The binder covered a surface made mostly of loops, including a glycine-rich turn and a stretch bearing tryptophan and isoleucine side chains, on the target, immunity protein 26 of a polymorphic toxin system. All structures and outcomes described here were predicted by computation, and none was measured.

Target sequence: MTKTTKLKEGEIYAIPLFLSEVPSLKRILKKEFENRGKEFAFCRIIADKQGGGYFIEVFDLIGDLNQSMESIISANRLFEPIAISGLAMIKNRWRKLYTQDFYDKEKDSKYSEIKLVLGTNDDLKLFQNGKETPISEIEATKYEFWKIWGSSQLEKRIIEELNKH

Starting minibinder, 65 residues: SELERRVRQFVKDWLAENPDYEGSIDVVIKLLNAMFAEENGIQDADIFKRSYRIAKRALEELKAQ

Predicted complex (target, then binder):
Amino acid sequence: MTKTTKLKEGEIYAIPLFLSEVPSLKRILKKEFENRGKEFAFCRIIADKQGGGYFIEVFDLIGDLNQSMESIISANRLFEPIAISGLAMIKNRWRKLYTQDFYDKEKDSKYSEIKLVLGTNDDLKLFQNGKETPISEIEATKYEFWKIWGSSQLEKRIIEELNKH
Amino acid sequence: SELERRVRQFVKDWLAENPDYEGSIDVVIKLLNAMFAEENGIQDADIFKRSYRIAKRALEELKAQ
């Protein structure tokens, strides 16, 4: 079992868009990233939810490994923030590019505005800013669910969303 | 079953290393099952659902102690 490694809020990762058919946690060697062009998406870790995964935001841009931090964080979100396990970062499937100095999850990522639905059926709740409040099934369809996305599953979603542009 | 043994051991090991976790139990179960499935290459939906149920029972039993 992999020991828990804490990732830091404000870390920025490159997400390879060419590994969708590679097994999720296979270690990716530096050579496999060399000479790659605009074949990456990018994400920032917003919050460590300690047992709830990590909230991340995926940016709406494709770039290479020389993409500047400023261009990444100034892009719009590709979709609303979601939760992941962090295994892709821990197992080096996703490459860390930057740690943003003086990252503040409220100022930089509007943490208090992030909404995720949890629960099942008749006991759905909306999480926002540390609080859980009841929500109807109809209203819940407007938001992301607090599911924990697998790395290859998420890479496929990112590819699909980027191709809509 | 072997799946049940492995999932239960995974949950037990995680709790030993994370005694003071802060997530809601529902989300922690999802996290544990997602990590287990990814580390073990589980792609079959029925096996994924079964491991989820085992993880849920295991975590609830251990927390009740």

Each design was made by changing the best design so far, initially the starting minibinder.

## Design 1: position 22

Binder glutamate 22, a loop residue hydrogen-bonded backbone to backbone with target Gln50, was changed to asparagine. The change reinforced the predicted interaction and was carried forward. Asn22 made a different hydrogen bond to Gln50, and binder Val27 gained contact with target Leu118, suggesting that the shorter side chain let this region settle more favorably.

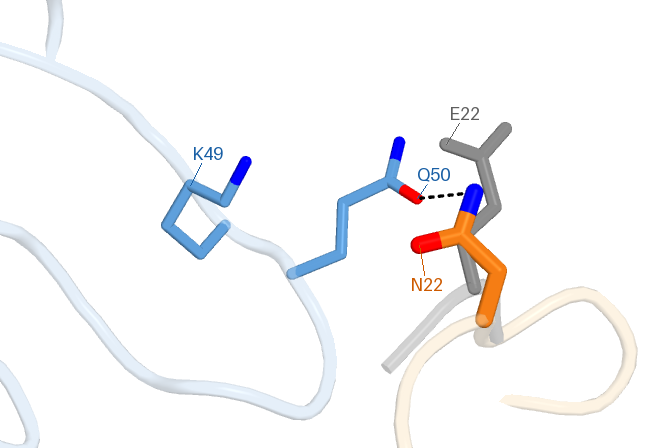
Glutamate 22 (gray, old) to asparagine (orange, new), with target Lys49 and Gln50 in blue. The close-ups each come from a single predicted structure, whose polar contacts are dashed; a bond that most other predictions lack is treated as absent in the text.

## Design 2: position 17

Glutamate 17, which grazed target Met1 from the binder's first helix, was changed to tyrosine. In silico, affinity declined sharply relative to the best design so far. No reliable binding pose emerged, possibly because the ring was too bulky beside the target's N-terminus.

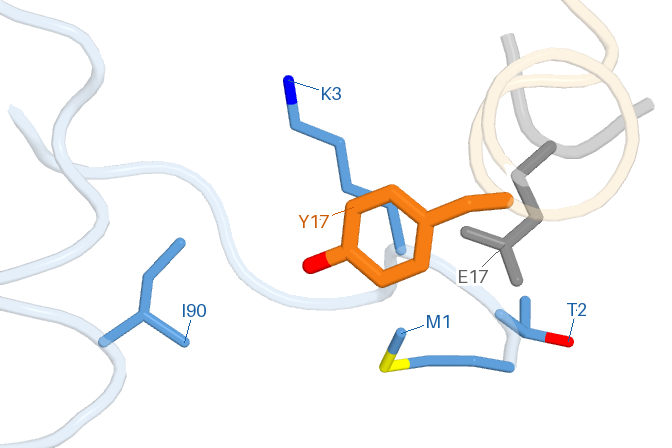
Glutamate 17 to tyrosine, with target Met1, Thr2, Lys3 and Ile90.

## Design 3: position 27

In the binder's second helix, valine 27 rested against target Gly52, Leu118 and Trp146 and was changed to phenylalanine. The modelled grip was far looser than before, and the binder could not be placed with confidence. A space that suited valine was probably too small for an aromatic ring.

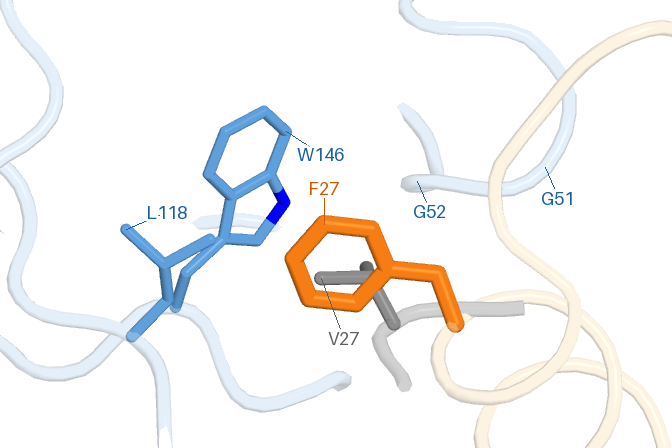
Valine 27 to phenylalanine, with target Gly51, Gly52, Leu118 and Trp146.

## Design 4: position 30

Binder lysine 30, a second-helix residue that brushed target Gly119, Trp146 and Ile148, was changed to tyrosine. This design was predicted to bind much more loosely than the best design so far. Its position on the target was uncertain, and a rigid ring may not have fitted where flexible lysine could bend away.

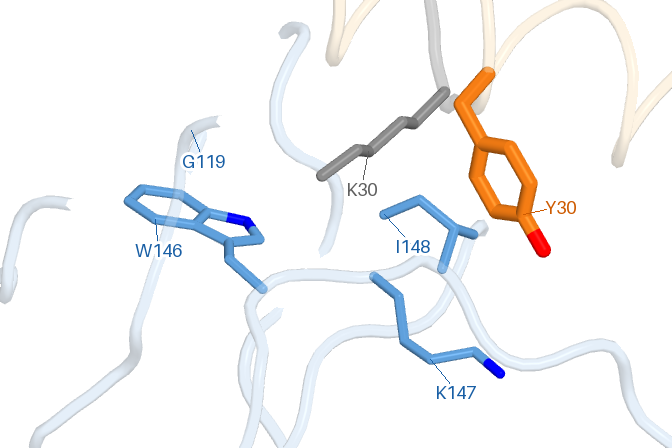
Lysine 30 to tyrosine, with target Gly119, Trp146, Lys147 and Ile148.

## Design 5: position 41

Glycine 41, in a binder loop and without lasting target contact, was changed to histidine. Predicted recognition of the target was much poorer, with no dependable pose. Contacts did not explain this, although the loop may have needed backbone angles that glycine adopts most easily.

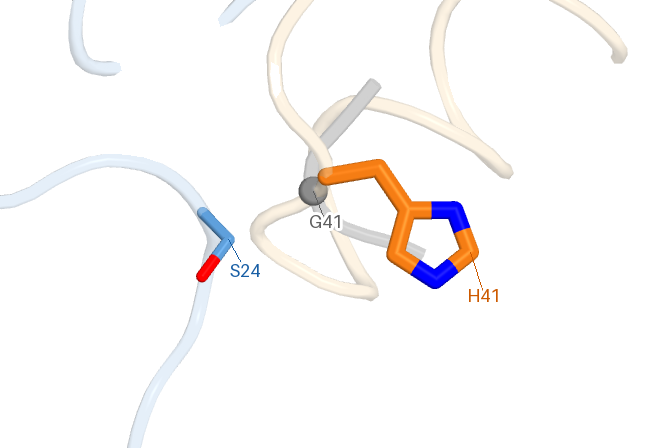
Glycine 41 to histidine, superimposed on the earlier design's pose, with target Ser24.

## Design 6: positions 18 and 20

Two binder loop residues, neither in steady contact with the target, were changed together: asparagine 18 to glycine and aspartate 20 to glutamate. Computed affinity worsened greatly, and no convincing complex was obtained. The loop's shape may have been disturbed, but the loss could not be assigned to either change.

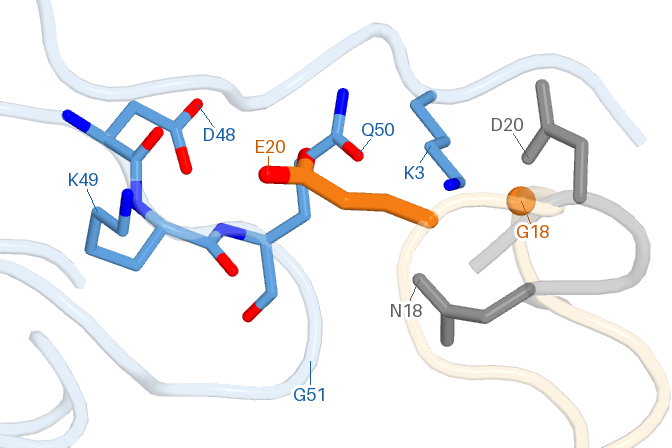
Asparagine 18 to glycine and aspartate 20 to glutamate, superimposed on the earlier pose, with target Lys3 and Asp48 to Gly51.

## Design 7: position 24

Binder serine 24, a loop residue in faint contact with target Leu118, was changed to proline. Owing to this change, the predicted interaction was greatly reinforced, and this became the best design so far. Pro24 lay against target Leu118 and Trp146. Its nonpolar ring probably suited this hydrophobic patch better than a hydroxyl group, and may also have stiffened the loop.

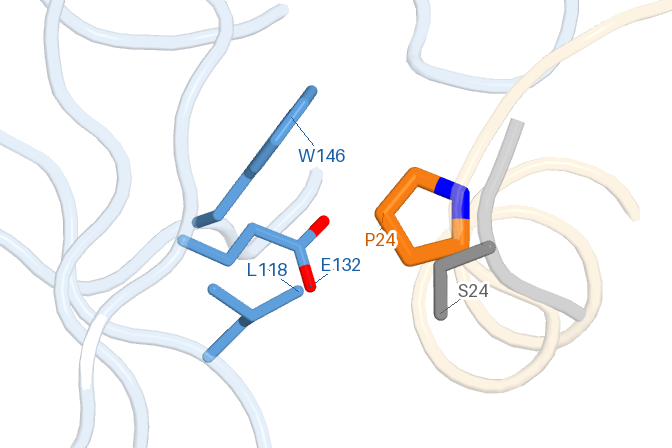
Serine 24 to proline, with target Leu118, Glu132 and Trp146.

## Design 8: position 30

Binder lysine 30, now lightly touching target Trp146, Lys147 and Ile148, was changed to glutamine. Modelled affinity fell far below that of the best design so far.

Gln30 contacted target Lys147 and hydrogen-bonded to the Ile148 backbone, and binder Glu38 reached target Leu87. However, binder Val27 and Leu31 lost contact with target Leu118 and Gly53, respectively, and the backbone bond of binder Asn22 moved from target Gly51 to Gln50. Since tyrosine also fared badly, lysine's charge or flexibility may have mattered more than its sparse contacts implied.

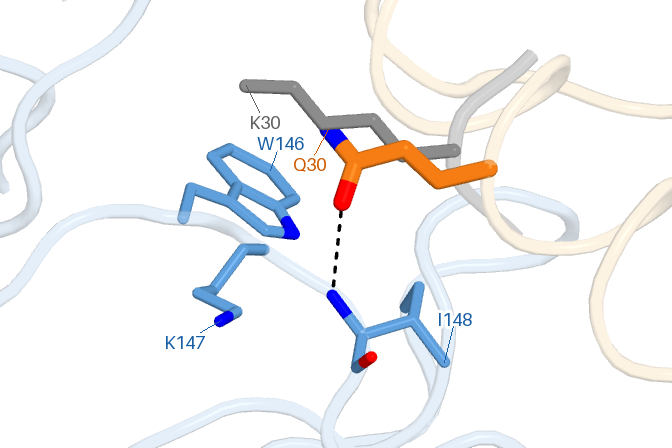
Lysine 30 to glutamine, with target Trp146, Lys147 and Ile148.

## Design 9: position 39

Glutamate 39, late in the binder's second helix, skimmed target Met1, Thr2, Leu87 and Lys91 and was changed to leucine. The predicted grip was about as tight as before, and the change was not kept. Leu39 leaned on target Leu87, while the backbone bond of binder Asn22 shifted from target Gly51 to Gln50. The added nonpolar contact was perhaps too peripheral to matter.

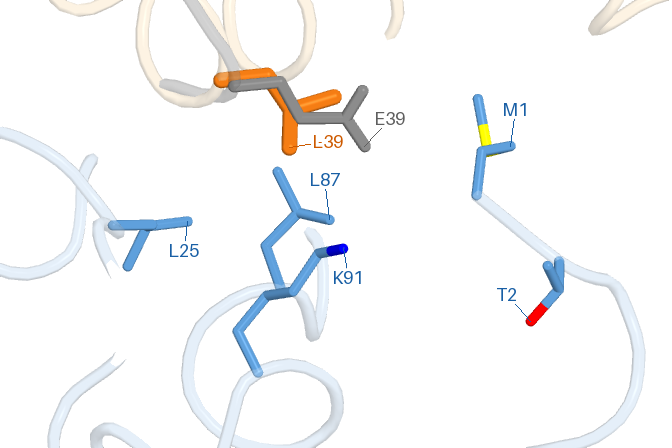
Glutamate 39 to leucine, with target Met1, Thr2, Leu25, Leu87 and Lys91.

## Design 10: position 31

Binder leucine 31, which sat against target Gly51, Gly53, Ser85 and Ile148 from the middle of the second helix, was changed to valine. Binding was expected to be roughly on par with the best design so far, and leucine was retained. The binder adopted a different pose, with Val31 against target Ile90, so the result did not show that valine could fill leucine's original site.

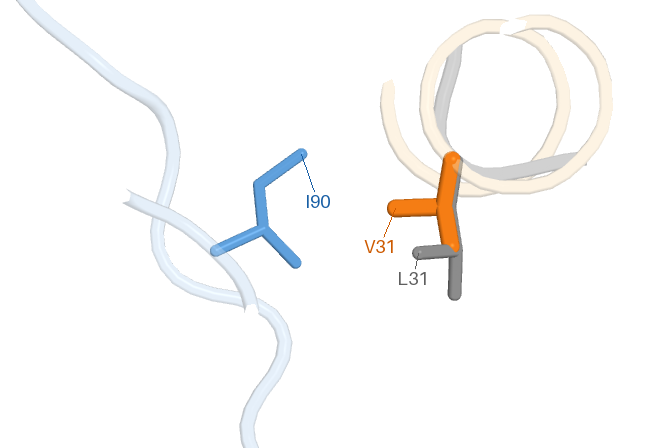
Leucine 31 to valine, with the old binder superimposed on the new pose and target Ile90 drawn.

## Design 11: position 38

Binder glutamate 38, in the second helix, was changed to tyrosine. It had contacted target Leu25 and Gly150 and hydrogen-bonded to both the backbone and side chain of target Ser151. Modelled recognition was far poorer, and no trustworthy pose was found. Tyrosine probably could not reproduce the carboxylate's hydrogen bonds in the space available.

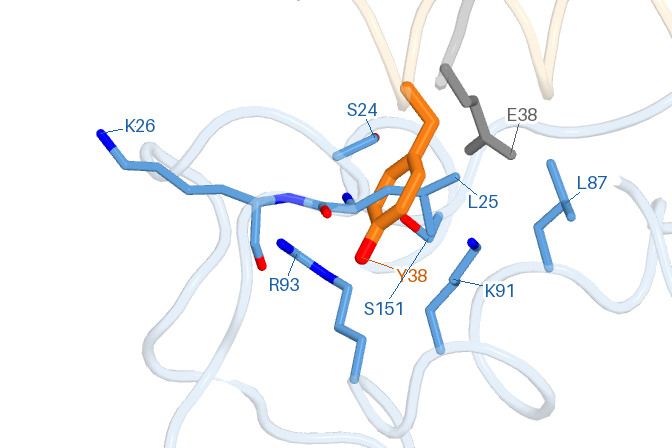
Glutamate 38 to tyrosine, superimposed on the earlier pose, with target residues including Leu25, Leu87 and Ser151.

## Design 12: positions 23 and 34

This design combined two binder changes, glycine 23 to alanine and alanine 34 to threonine. Gly23, in the loop, had made no persistent contact, whereas Ala34, in the second helix, had rested on target Ile148. Predicted affinity improved, and both changes were carried forward.

Ala23 met target Gly51, and Thr34 kept the Ile148 contact while hydrogen-bonding to that residue's backbone. Binder Val27 also reached target Ile148, and binder Glu38 bonded to target Ser85. The backbone bond of binder Asn22 moved from target Gly51 to Gln50, while binder Leu31 and Met35 parted from target Gly53 and Ser85, respectively. Both small additions plausibly fitted exposed target backbone, but neither was tested alone.

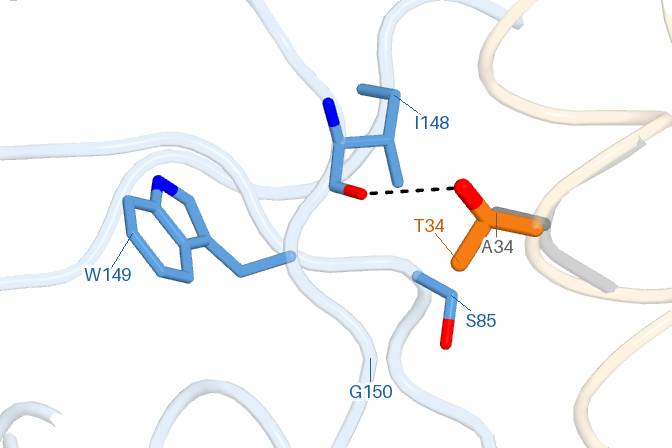
Alanine 34 to threonine, with target Ser85, Ile148, Trp149 and Gly150.

## Design 13: position 43

Binder glutamine 43, a loop residue lying against target Pro23, was changed to valine. The change left the predicted interaction essentially undisturbed and was not kept. Val43 had no stable target contact, suggesting that the glutamine's contact contributed little.

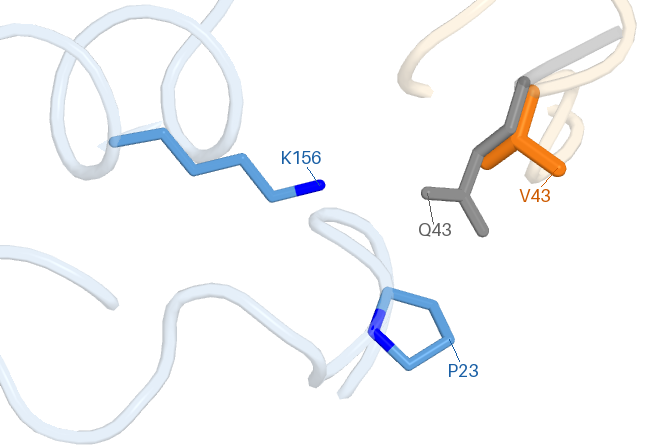
Glutamine 43 to valine, with target Pro23 and Lys156.

## Design 14: position 17

Binder glutamate 17, which by now lay against target Lys3 and formed a salt bridge with it, was changed to glutamine. In silico, affinity was about level with the best design so far, so glutamate stayed. Gln17 made no lasting contact. The salt bridge thus appeared dispensable, and the earlier loss with tyrosine more likely reflected bulk than missing charge.

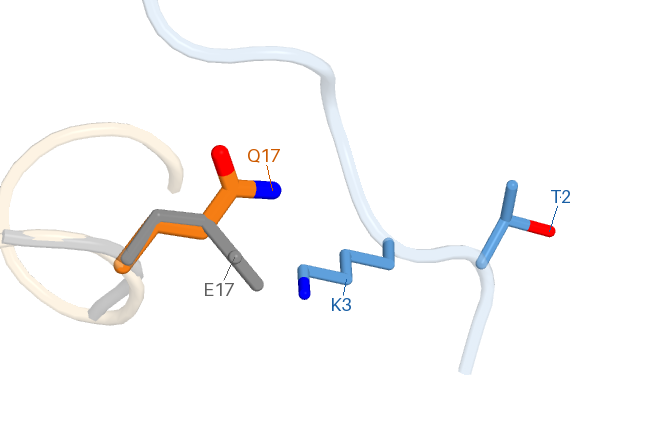
Glutamate 17 to glutamine, with target Thr2 and Lys3.

## Design 15: position 22

Binder asparagine 22, then bonded backbone to backbone with target Gln50, was changed back to glutamate. The computed grip was not appreciably tighter or looser, and asparagine was retained. Glu22 kept the bond and lay against Gln50, binder Ala23 gained a backbone bond to the same residue, and binder Val27 lost contact with target Ile148. Asparagine's early advantage apparently depended on its surroundings, which had since changed.

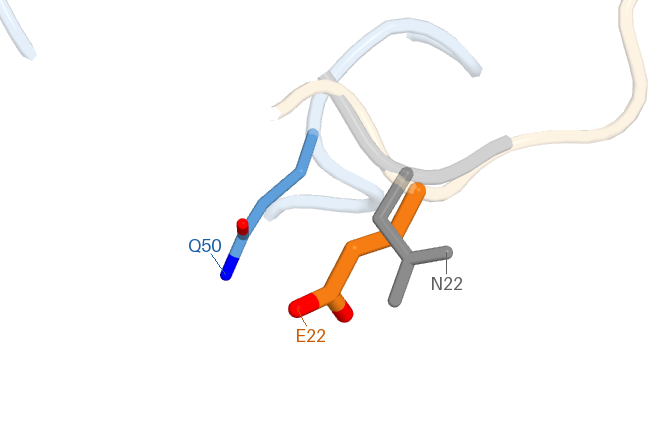
Asparagine 22 to glutamate, with target Gln50.

## Design 16: positions 21 and 31

Binder tyrosine 21 was changed to lysine, together with leucine 31 to valine. Tyr21, in the loop, had grazed target Gln50 and Gly51, while Leu31 had sat against target Gly51, Ser85 and Ile148. Predicted affinity worsened greatly, and no reliable pose emerged. Valine alone had been about neutral, which pointed toward the loss of tyrosine. That test involved an earlier design and a shifted pose, however, so a joint effect remained possible.

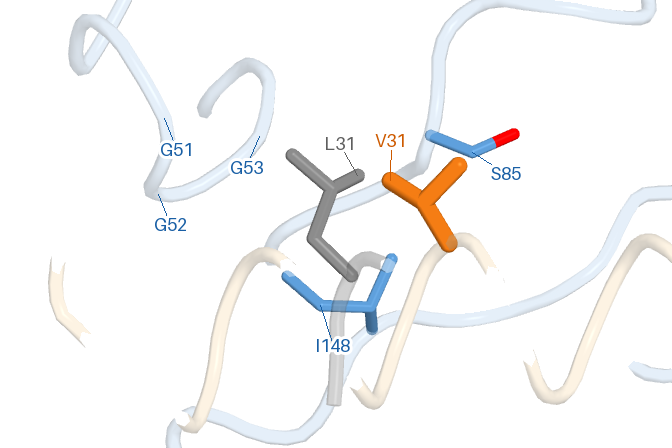
Leucine 31 to valine, superimposed on the earlier pose, with target Gly51, Gly52, Gly53, Ser85 and Ile148.

## The final design and the target's preferences

Design 12 was the best overall and was predicted to bind far better than the starting minibinder. It carried glutamate 22 to asparagine, glycine 23 to alanine, serine 24 to proline and alanine 34 to threonine.

Final sequence: SELERRVRQFVKDWLAENPDYNAPIDVVIKLLNTMFAEENGIQDADIFKRSYRIAKRALEELKAQ

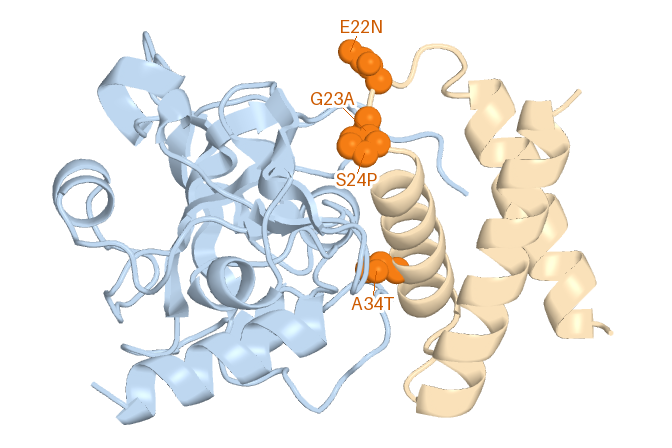
The final complex, with the target in pale blue, the binder in pale orange and side chains differing from the start as orange spheres.

The predictions favored an interface carried by the binder's loop at positions 22 to 24 and one face of its second helix. Compact nonpolar side chains suited the center: Pro24 on target Leu118 and Trp146, Val27 on target Gly52, Trp146 and Ile148, and Leu31 on target Gly51, Ser85 and Ile148. Binder Ala23 and Thr34 were favored as a pair, offering a methyl group to target Gly51 and a hydroxyl to the target Ile148 backbone. Further hydrogen bonds came from the carboxylate of binder Glu38, to target Ser85 and Ser151, and from the backbone at position 22, where asparagine and glutamate ultimately served about equally.

Leucine at binder position 39, valine at 43 and glutamine at 17 made little predicted difference. The predictions favored keeping binder Lys30, Gly41 and, less certainly, Asn18, Asp20 and Tyr21, despite their scant contacts, and avoiding bulky aromatic rings at positions 17, 27, 30 and 38.